Biochemist: The target is a CZB domain-containing protein from Kluyvera, possibly just one domain of it. Our binder is a nanobody, numbered sequentially along its chain.

Target: MAWRERWLTALRENRGHDFDITQVSSDAVCQVGKWIYNEGASFANYPEYEHFRILHAKFHQCAGNIVALHQKGHFLDAFAAVSNDLMPLSEEVGLSLGALLEASQR

Starting nanobody: QVQLQESGGGLVQPGGSLRLSCAASGRTSSFTAYGWFRQAPGKGREFVASILVAVGSTDYTDSVKGRFTISRDNAKNTMYLQMNNLKPEDTATYYCARGEFLGGFGGEEDYDHWGQGTQVTVSS

A model of the two together, with the target as the first chain:
Amino acid sequence: MAWRERWLTALRENRGHDFDITQVSSDAVCQVGKWIYNEGASFANYPEYEHFRILHAKFHQCAGNIVALHQKGHFLDAFAAVSNDLMPLSEEVGLSLGALLEASQR
Amino acid sequence: QVQLQESGGGLVQPGGSLRLSCAASGRTSSFTAYGWFRQAPGKGREFVASILVAVGSTDYTDSVKGRFTISRDNAKNTMYLQMNNLKPEDTATYYCARGEFLGGFGGEEDYDHWGQGTQVTVSS
């Protein structure tokens, strides 16, 4: 995933301070988040919508925690959390979006 | 291998219209996004518009809202930028880009594949 490589590269190059934890932690400012809270809200009658929203929010919370660890100099913990926490969660978010889109066609 | 090829640029008078195309190859995922960026001479590359493929969500820089429309033909894997009411300040090289938008903020750094660019010139 290209975004993972950009994230890992920025952290390896000690550019964690280039990240704004408030922005990274927010589930509303990225393009996916903008969809969730605008056009995507028309899907709110599907239980899959809330599930997707929650997983996406957890992804951002995890990303924010990783940036915070890196900014505090906890580099090994930050890199481990990318592999152990962020990457599996990103897959769950993708699967939950797929489930929402499938449900919206029934 | 992702490849992107823009077309449709040209010379147009103020108030005119152009439609840019971006032929794309490669598979998409739930978070694949396509974007248009532009760069005027002596300036940095700026975001114009994006589309998140799976849900069709679009975003635009403020200066083009209401004038430009990004769209995609899934069957042809081709992205379009319809540009209406063109102004001299829209003069730039326009680049098609592709990236993955989970966790991204839509900036240039979120795109990892870029086309060669097509020139749009708006001049009286």

What is the site like?

Structural biologist: It is mostly helical. Initially, CDR1 lies against target residues including V93 and L97, CDR2 meets target Q31, K34 and W35, and CDR3 reaches target R6 and F59. Every structure and outcome here is computed, not measured.

Biochemist: Do the binder mutations S to R at position 30 and E to D at position 100 give the target a stronger partner?

Structural biologist: Yes, a stronger predicted partner, and this becomes the parent sequence. In CDR1, S30 only grazes the target, whereas the longer R30 lies against target G94 and G98, where glycine may leave room. In CDR3, position 100 gives up target M1 and brushes A2 and W3. Neither mutation can claim sole credit.

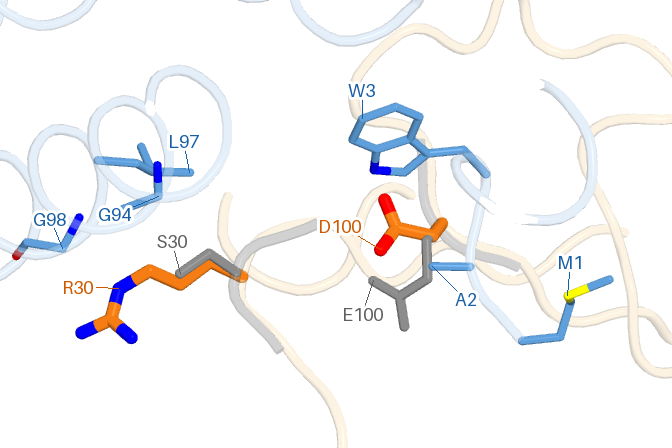
S to R at position 30 and E to D at position 100 near target M1, W3, G94 and G98, with old side chains gray, new ones orange and target residues blue. In every panel, a dashed line is a polar contact in that particular model; the text goes by what most predictions agree on, which may be fewer bonds.

Biochemist: Does V to E at position 55 bind more tightly than the parent sequence?

Structural biologist: No, far less tightly in the prediction. V55 in CDR2 rests on target W35, and with glutamate no reliable pose emerges. A charge probably suits that aromatic surface poorly.

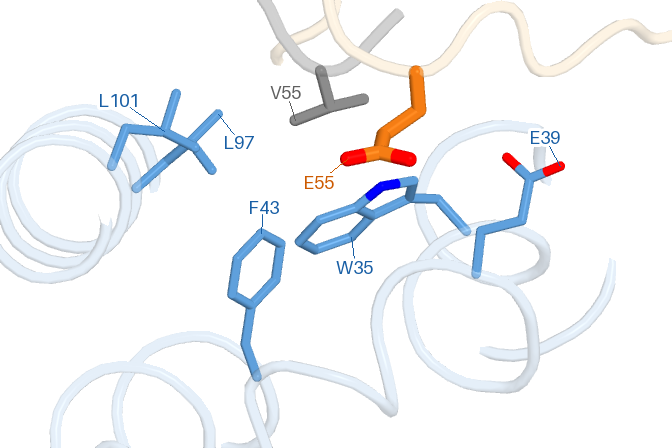
V to E at position 55, near target W35, E39 and L101.

Biochemist: How does F to N at position 31, with F to L at position 105, stack up?

Structural biologist: Ahead in predicted binding, so both carry forward. N31 in CDR1 abandons the phenylalanine's hydrophobic patch, including target V32, V93 and L97. The pose shifts: position 105 in CDR3 moves from target Q23, V29 and C30 to W7 and F19, and CDR2 gains hydrogen bonds to target Q31, though binder D110 loses its salt bridge. The new seating may explain the gain.

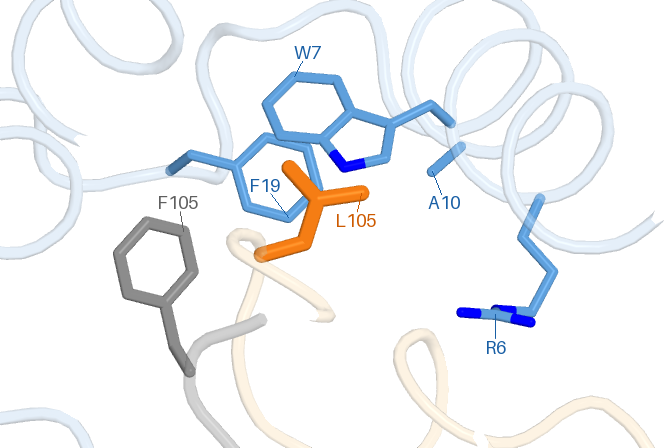
F to L at position 105, with the old binder overlaid on the new pose, near target W7 and F19.

Biochemist: Does E to D at position 109 favor binding?

Structural biologist: It favors predicted binding and joins the parent sequence. This CDR3 residue keeps its backbone hydrogen bond to target R6, adding a salt bridge with R15 and contact with F19. The shorter acid seems better placed here.

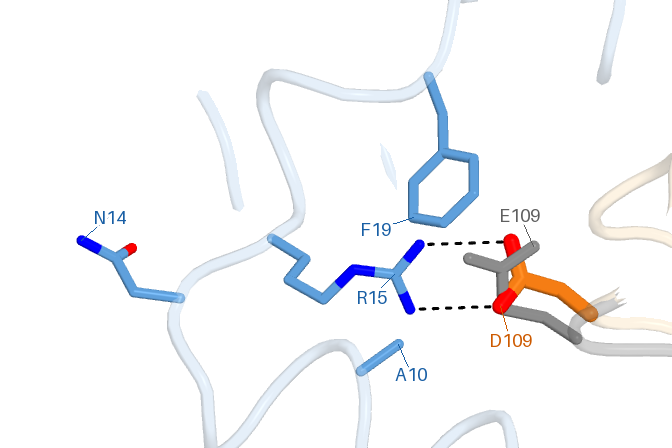
E to D at position 109, near target R15 and F19.

Biochemist: With R to H at position 30 and D to T at position 59, does the binder hold on differently?

Structural biologist: Yes, it is predicted to lose much of its hold. H30 adds contact with target L97, but neutral T59 in CDR2 forfeits the salt bridge to target K34, and binder F101 leaves target V93 and G94. Either loss could matter.

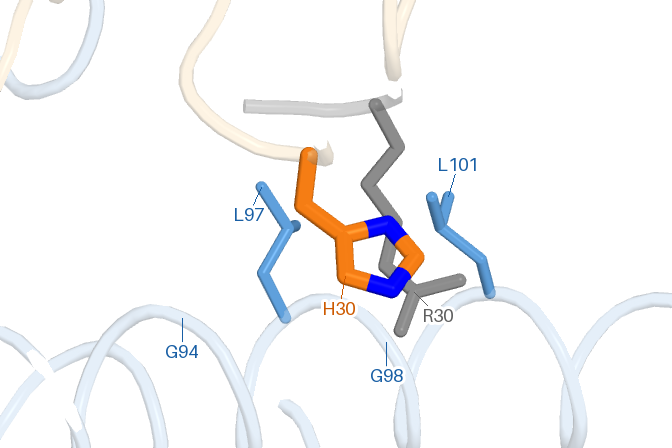
R to H at position 30, near target L97 and G98.

Biochemist: Does S to A at position 57, with L to I at position 105, make a stronger partner?

Structural biologist: No, a much weaker predicted one. A57 in CDR2 still meets target Q31 and W35, and I105 still meets target W7 and F19. The contacts don't explain the drop.

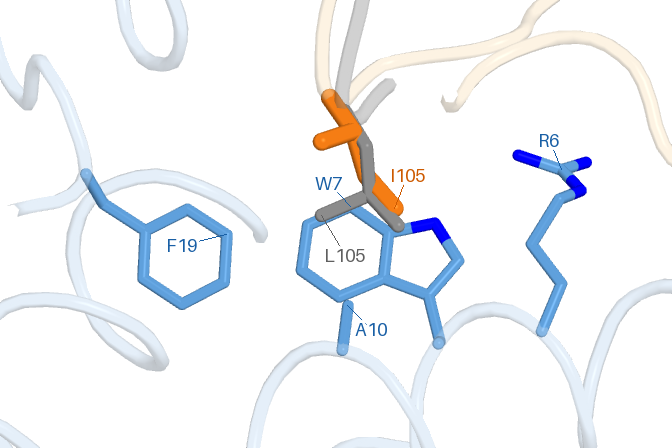
L to I at position 105, near target W7 and F19.

Biochemist: Is binding tighter with S to T at position 50, D to E at position 109 and Y to W at position 111?

Structural biologist: No, it is computed to be far weaker. T50 in CDR2 loses the backbone hydrogen bond to target Q31. E109 keeps the bridge to target R15 but leaves F19, while W111, like the tyrosine, hardly reaches target R6. Binder G103 also loses its hydrogen bond to target W7, so the cost may be shared.

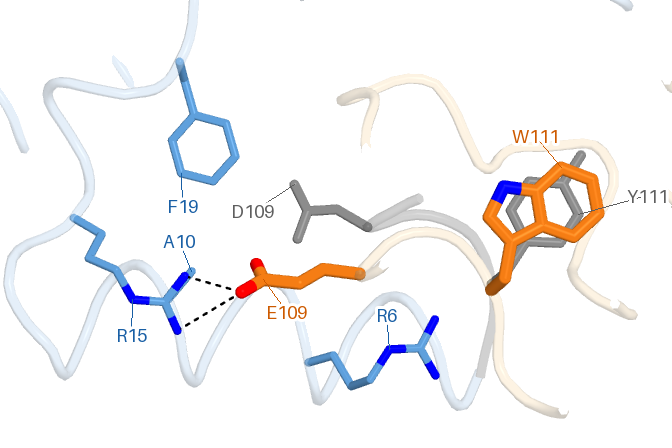
D to E at position 109 and Y to W at position 111, near target R6, R15 and F19.

Biochemist: How does R to Y at position 30, with D to N at position 109, compare?

Structural biologist: Far behind in predicted binding. Y30 adds target L101, but uncharged N109 loses target R15 and F19, and binder F101 again leaves target V93 and G94. The missing charge plausibly contributes.

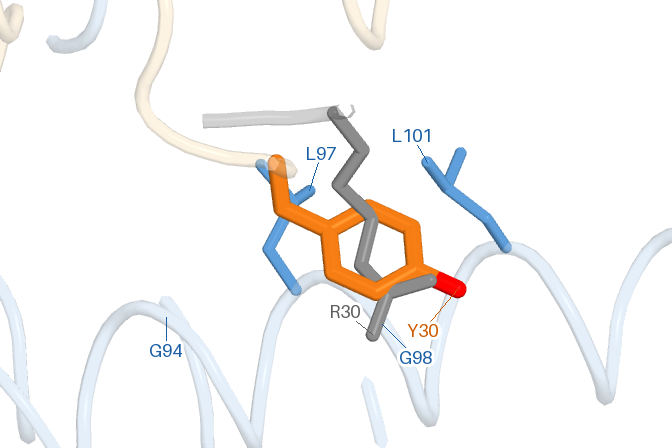
R to Y at position 30, near target G98 and L101.

Biochemist: Do R to I at position 30 and G to F at position 104 favor binding?

Structural biologist: They disfavor it in the prediction. I30 spreads onto target G94, L97 and L101, and F104 in CDR3 presses against target W7, F59, H60 and A63, where glycine made little contact. But binder S50, A54 and D100 lose contacts, so the added bulk may unsettle the fit.

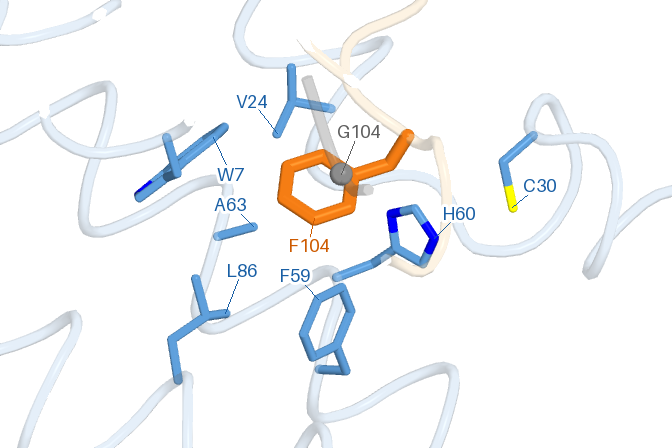
G to F at position 104, near target W7, F59, H60 and A63.

Biochemist: Does G to R at position 107 change the binder's hold?

Structural biologist: Yes, its predicted hold weakens. The CDR3 glycine has no lasting contact, while arginine brings positive charge close to target R6, and binder G103 and L105 leave target W7. Repulsion or loop rearrangement could be responsible in this setting.

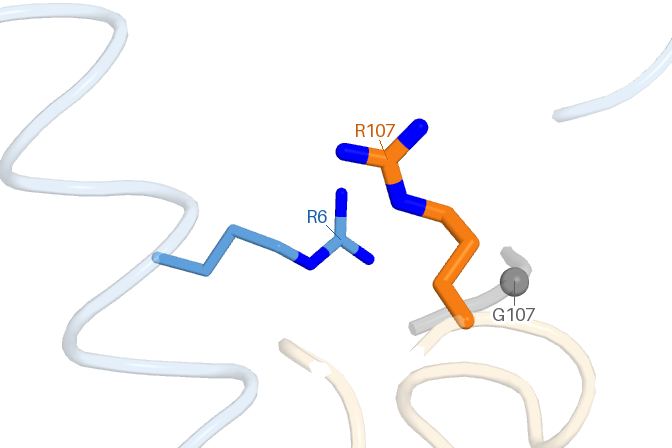
G to R at position 107, near target R6.

Biochemist: Does G to N at position 104 give a stronger partner?

Structural biologist: Yes, a stronger predicted one, and we keep it. The glycine skims target W7, V24 and F59, and N104 merely grazes R6, so the benefit looks indirect. Binder D100 gains target M1 and a hydrogen bond to W3, while binder L105 moves from target W7 and F19 to Q31.

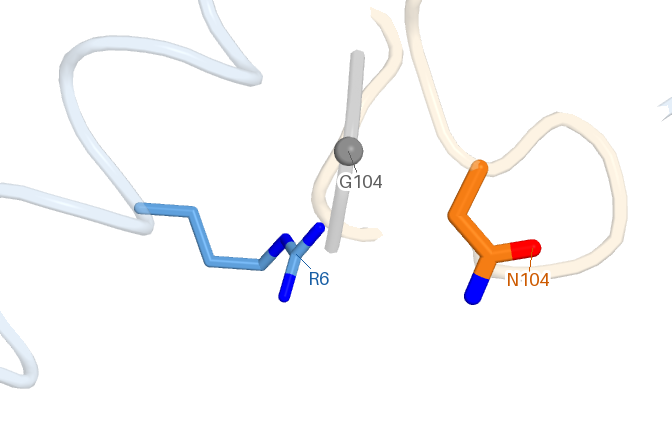
G to N at position 104, with the old binder overlaid on the new pose, near target R6.

Biochemist: Does S to N at position 57, with T to S at position 58, bind more tightly?

Structural biologist: No, about as tightly by prediction, so the parent sequence stays. N57, polar like serine, still hydrogen-bonds to target Q31 and rests on W35. Position 58 is peripheral either way.

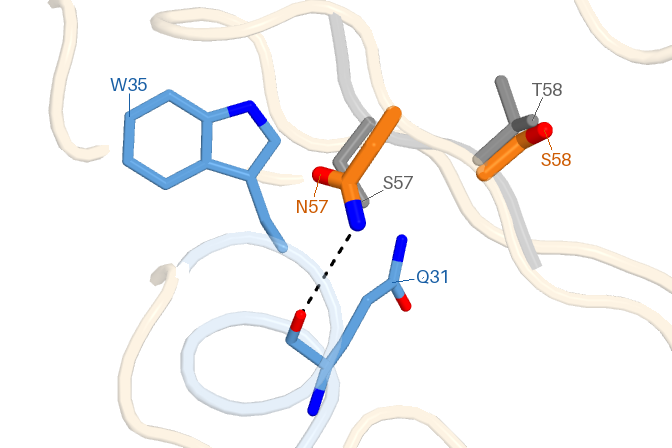
S to N at position 57 and T to S at position 58, near target Q31 and W35.

Biochemist: How does D to G at position 110 stack up?

Structural biologist: Far behind in computed binding. In the parent sequence, D110 in CDR3 lies against target W3 and again forms a salt bridge with R6. Glycine does neither, and binder D100 also loses target M1 and its hydrogen bond to W3. The aspartate appears to anchor this stretch.

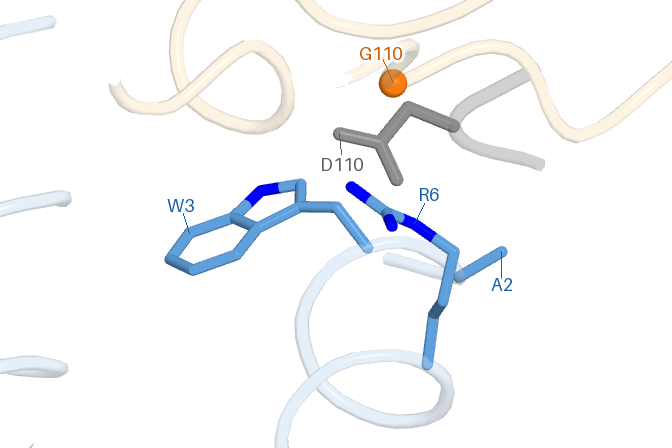
D to G at position 110, near target W3 and R6.

Biochemist: Do D to N at position 59, D to Y at position 100 and D to Y at position 112 favor binding?

Structural biologist: They strongly disfavor predicted binding, and no dependable pose emerges. In the parent sequence, these acids respectively bridge to target K34, hydrogen-bond to W3 and hydrogen-bond to the backbone of A2. This round cannot separate their contributions.

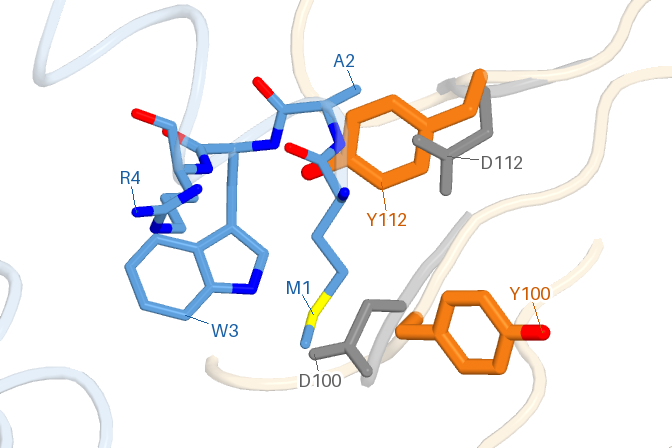
D to Y at positions 100 and 112, overlaid on the earlier pose, near target M1, A2 and W3.

Biochemist: With R to I at position 30, G to R at position 107 and E to A at position 108, does the hold change?

Structural biologist: Yes, it is predicted to hold on better, and all three carry forward. I30 trades target G98 for L97 and keeps L101, a good hydrophobic match. R107 now lies against target R6 despite their like charges, and position 108 in CDR3 has no lasting contact before or after. I30 and R107 each appeared in losing rounds, so context evidently matters.

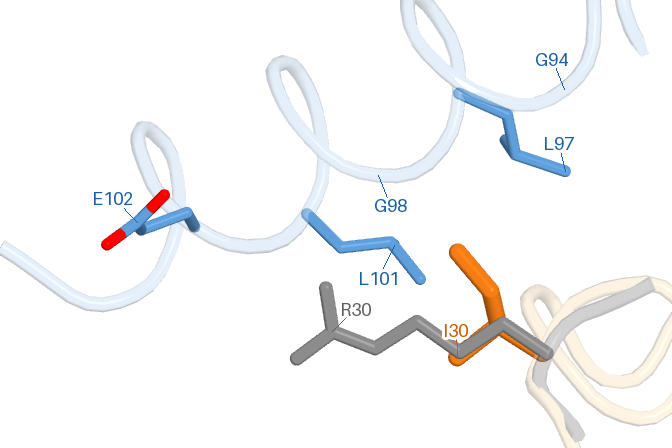
R to I at position 30, near target L97, G98 and L101.

Biochemist: Does L to Y at position 52, with R to Y at position 107, make a stronger partner?

Structural biologist: No, a far weaker predicted one, with no trustworthy pose. L52 in CDR2 normally fits against target Q31 and V32, and R107 against target R6. Tyrosine may fit poorly at either place.

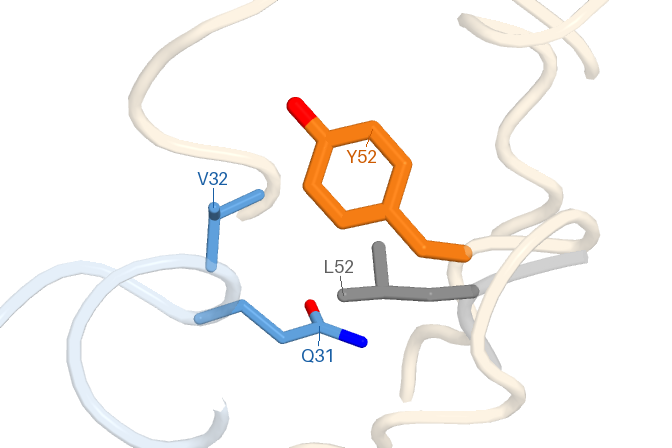
L to Y at position 52, near target Q31 and V32.

Biochemist: Which design is best overall?

Structural biologist: The one carrying I30, N31, D100, N104, L105, R107, A108 and D109. Its predicted binding is far better than the start's, with a confidently modelled interface.

Final nanobody: QVQLQESGGGLVQPGGSLRLSCAASGRTSINTAYGWFRQAPGKGREFVASILVAVGSTDYTDSVKGRFTISRDNAKNTMYLQMNNLKPEDTATYYCARGDFLGNLGRADDYDHWGQGTQVTVSS

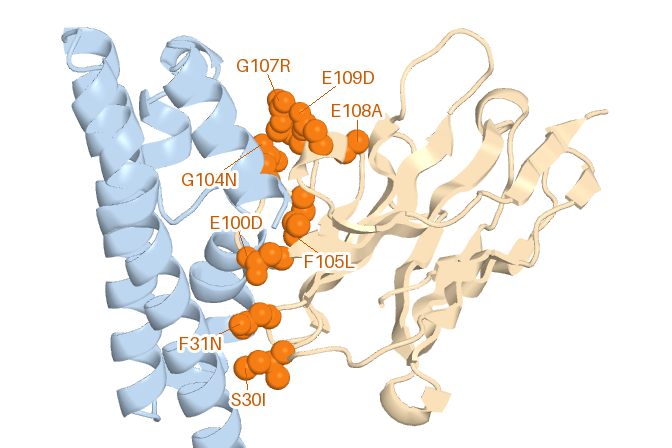
The final complex, with the target pale blue, the binder pale orange and side chains that differ from the start as orange spheres.

Biochemist: So what does this target want?

Structural biologist: The predictions favor hydrophobic side chains on its nonpolar surfaces: binder I30 on target L97 and L101, L52 on V32, V55 on W35, and F101 and L102 around V93. They favor small polar residues at binder positions 50 and 57 for target Q31. Aspartates complete the interface, with binder D110 pairing with target R6, D59 with K34, and D100 and D112 holding the target's N-terminus. N104 seems to help indirectly, and D109 helps in an earlier pose.

The clearest things to avoid are glutamate at position 55 and losing the aspartate at 110. Added aromatics fare poorly too, though always alongside other mutations, and arginine at 107 is favored only in combination.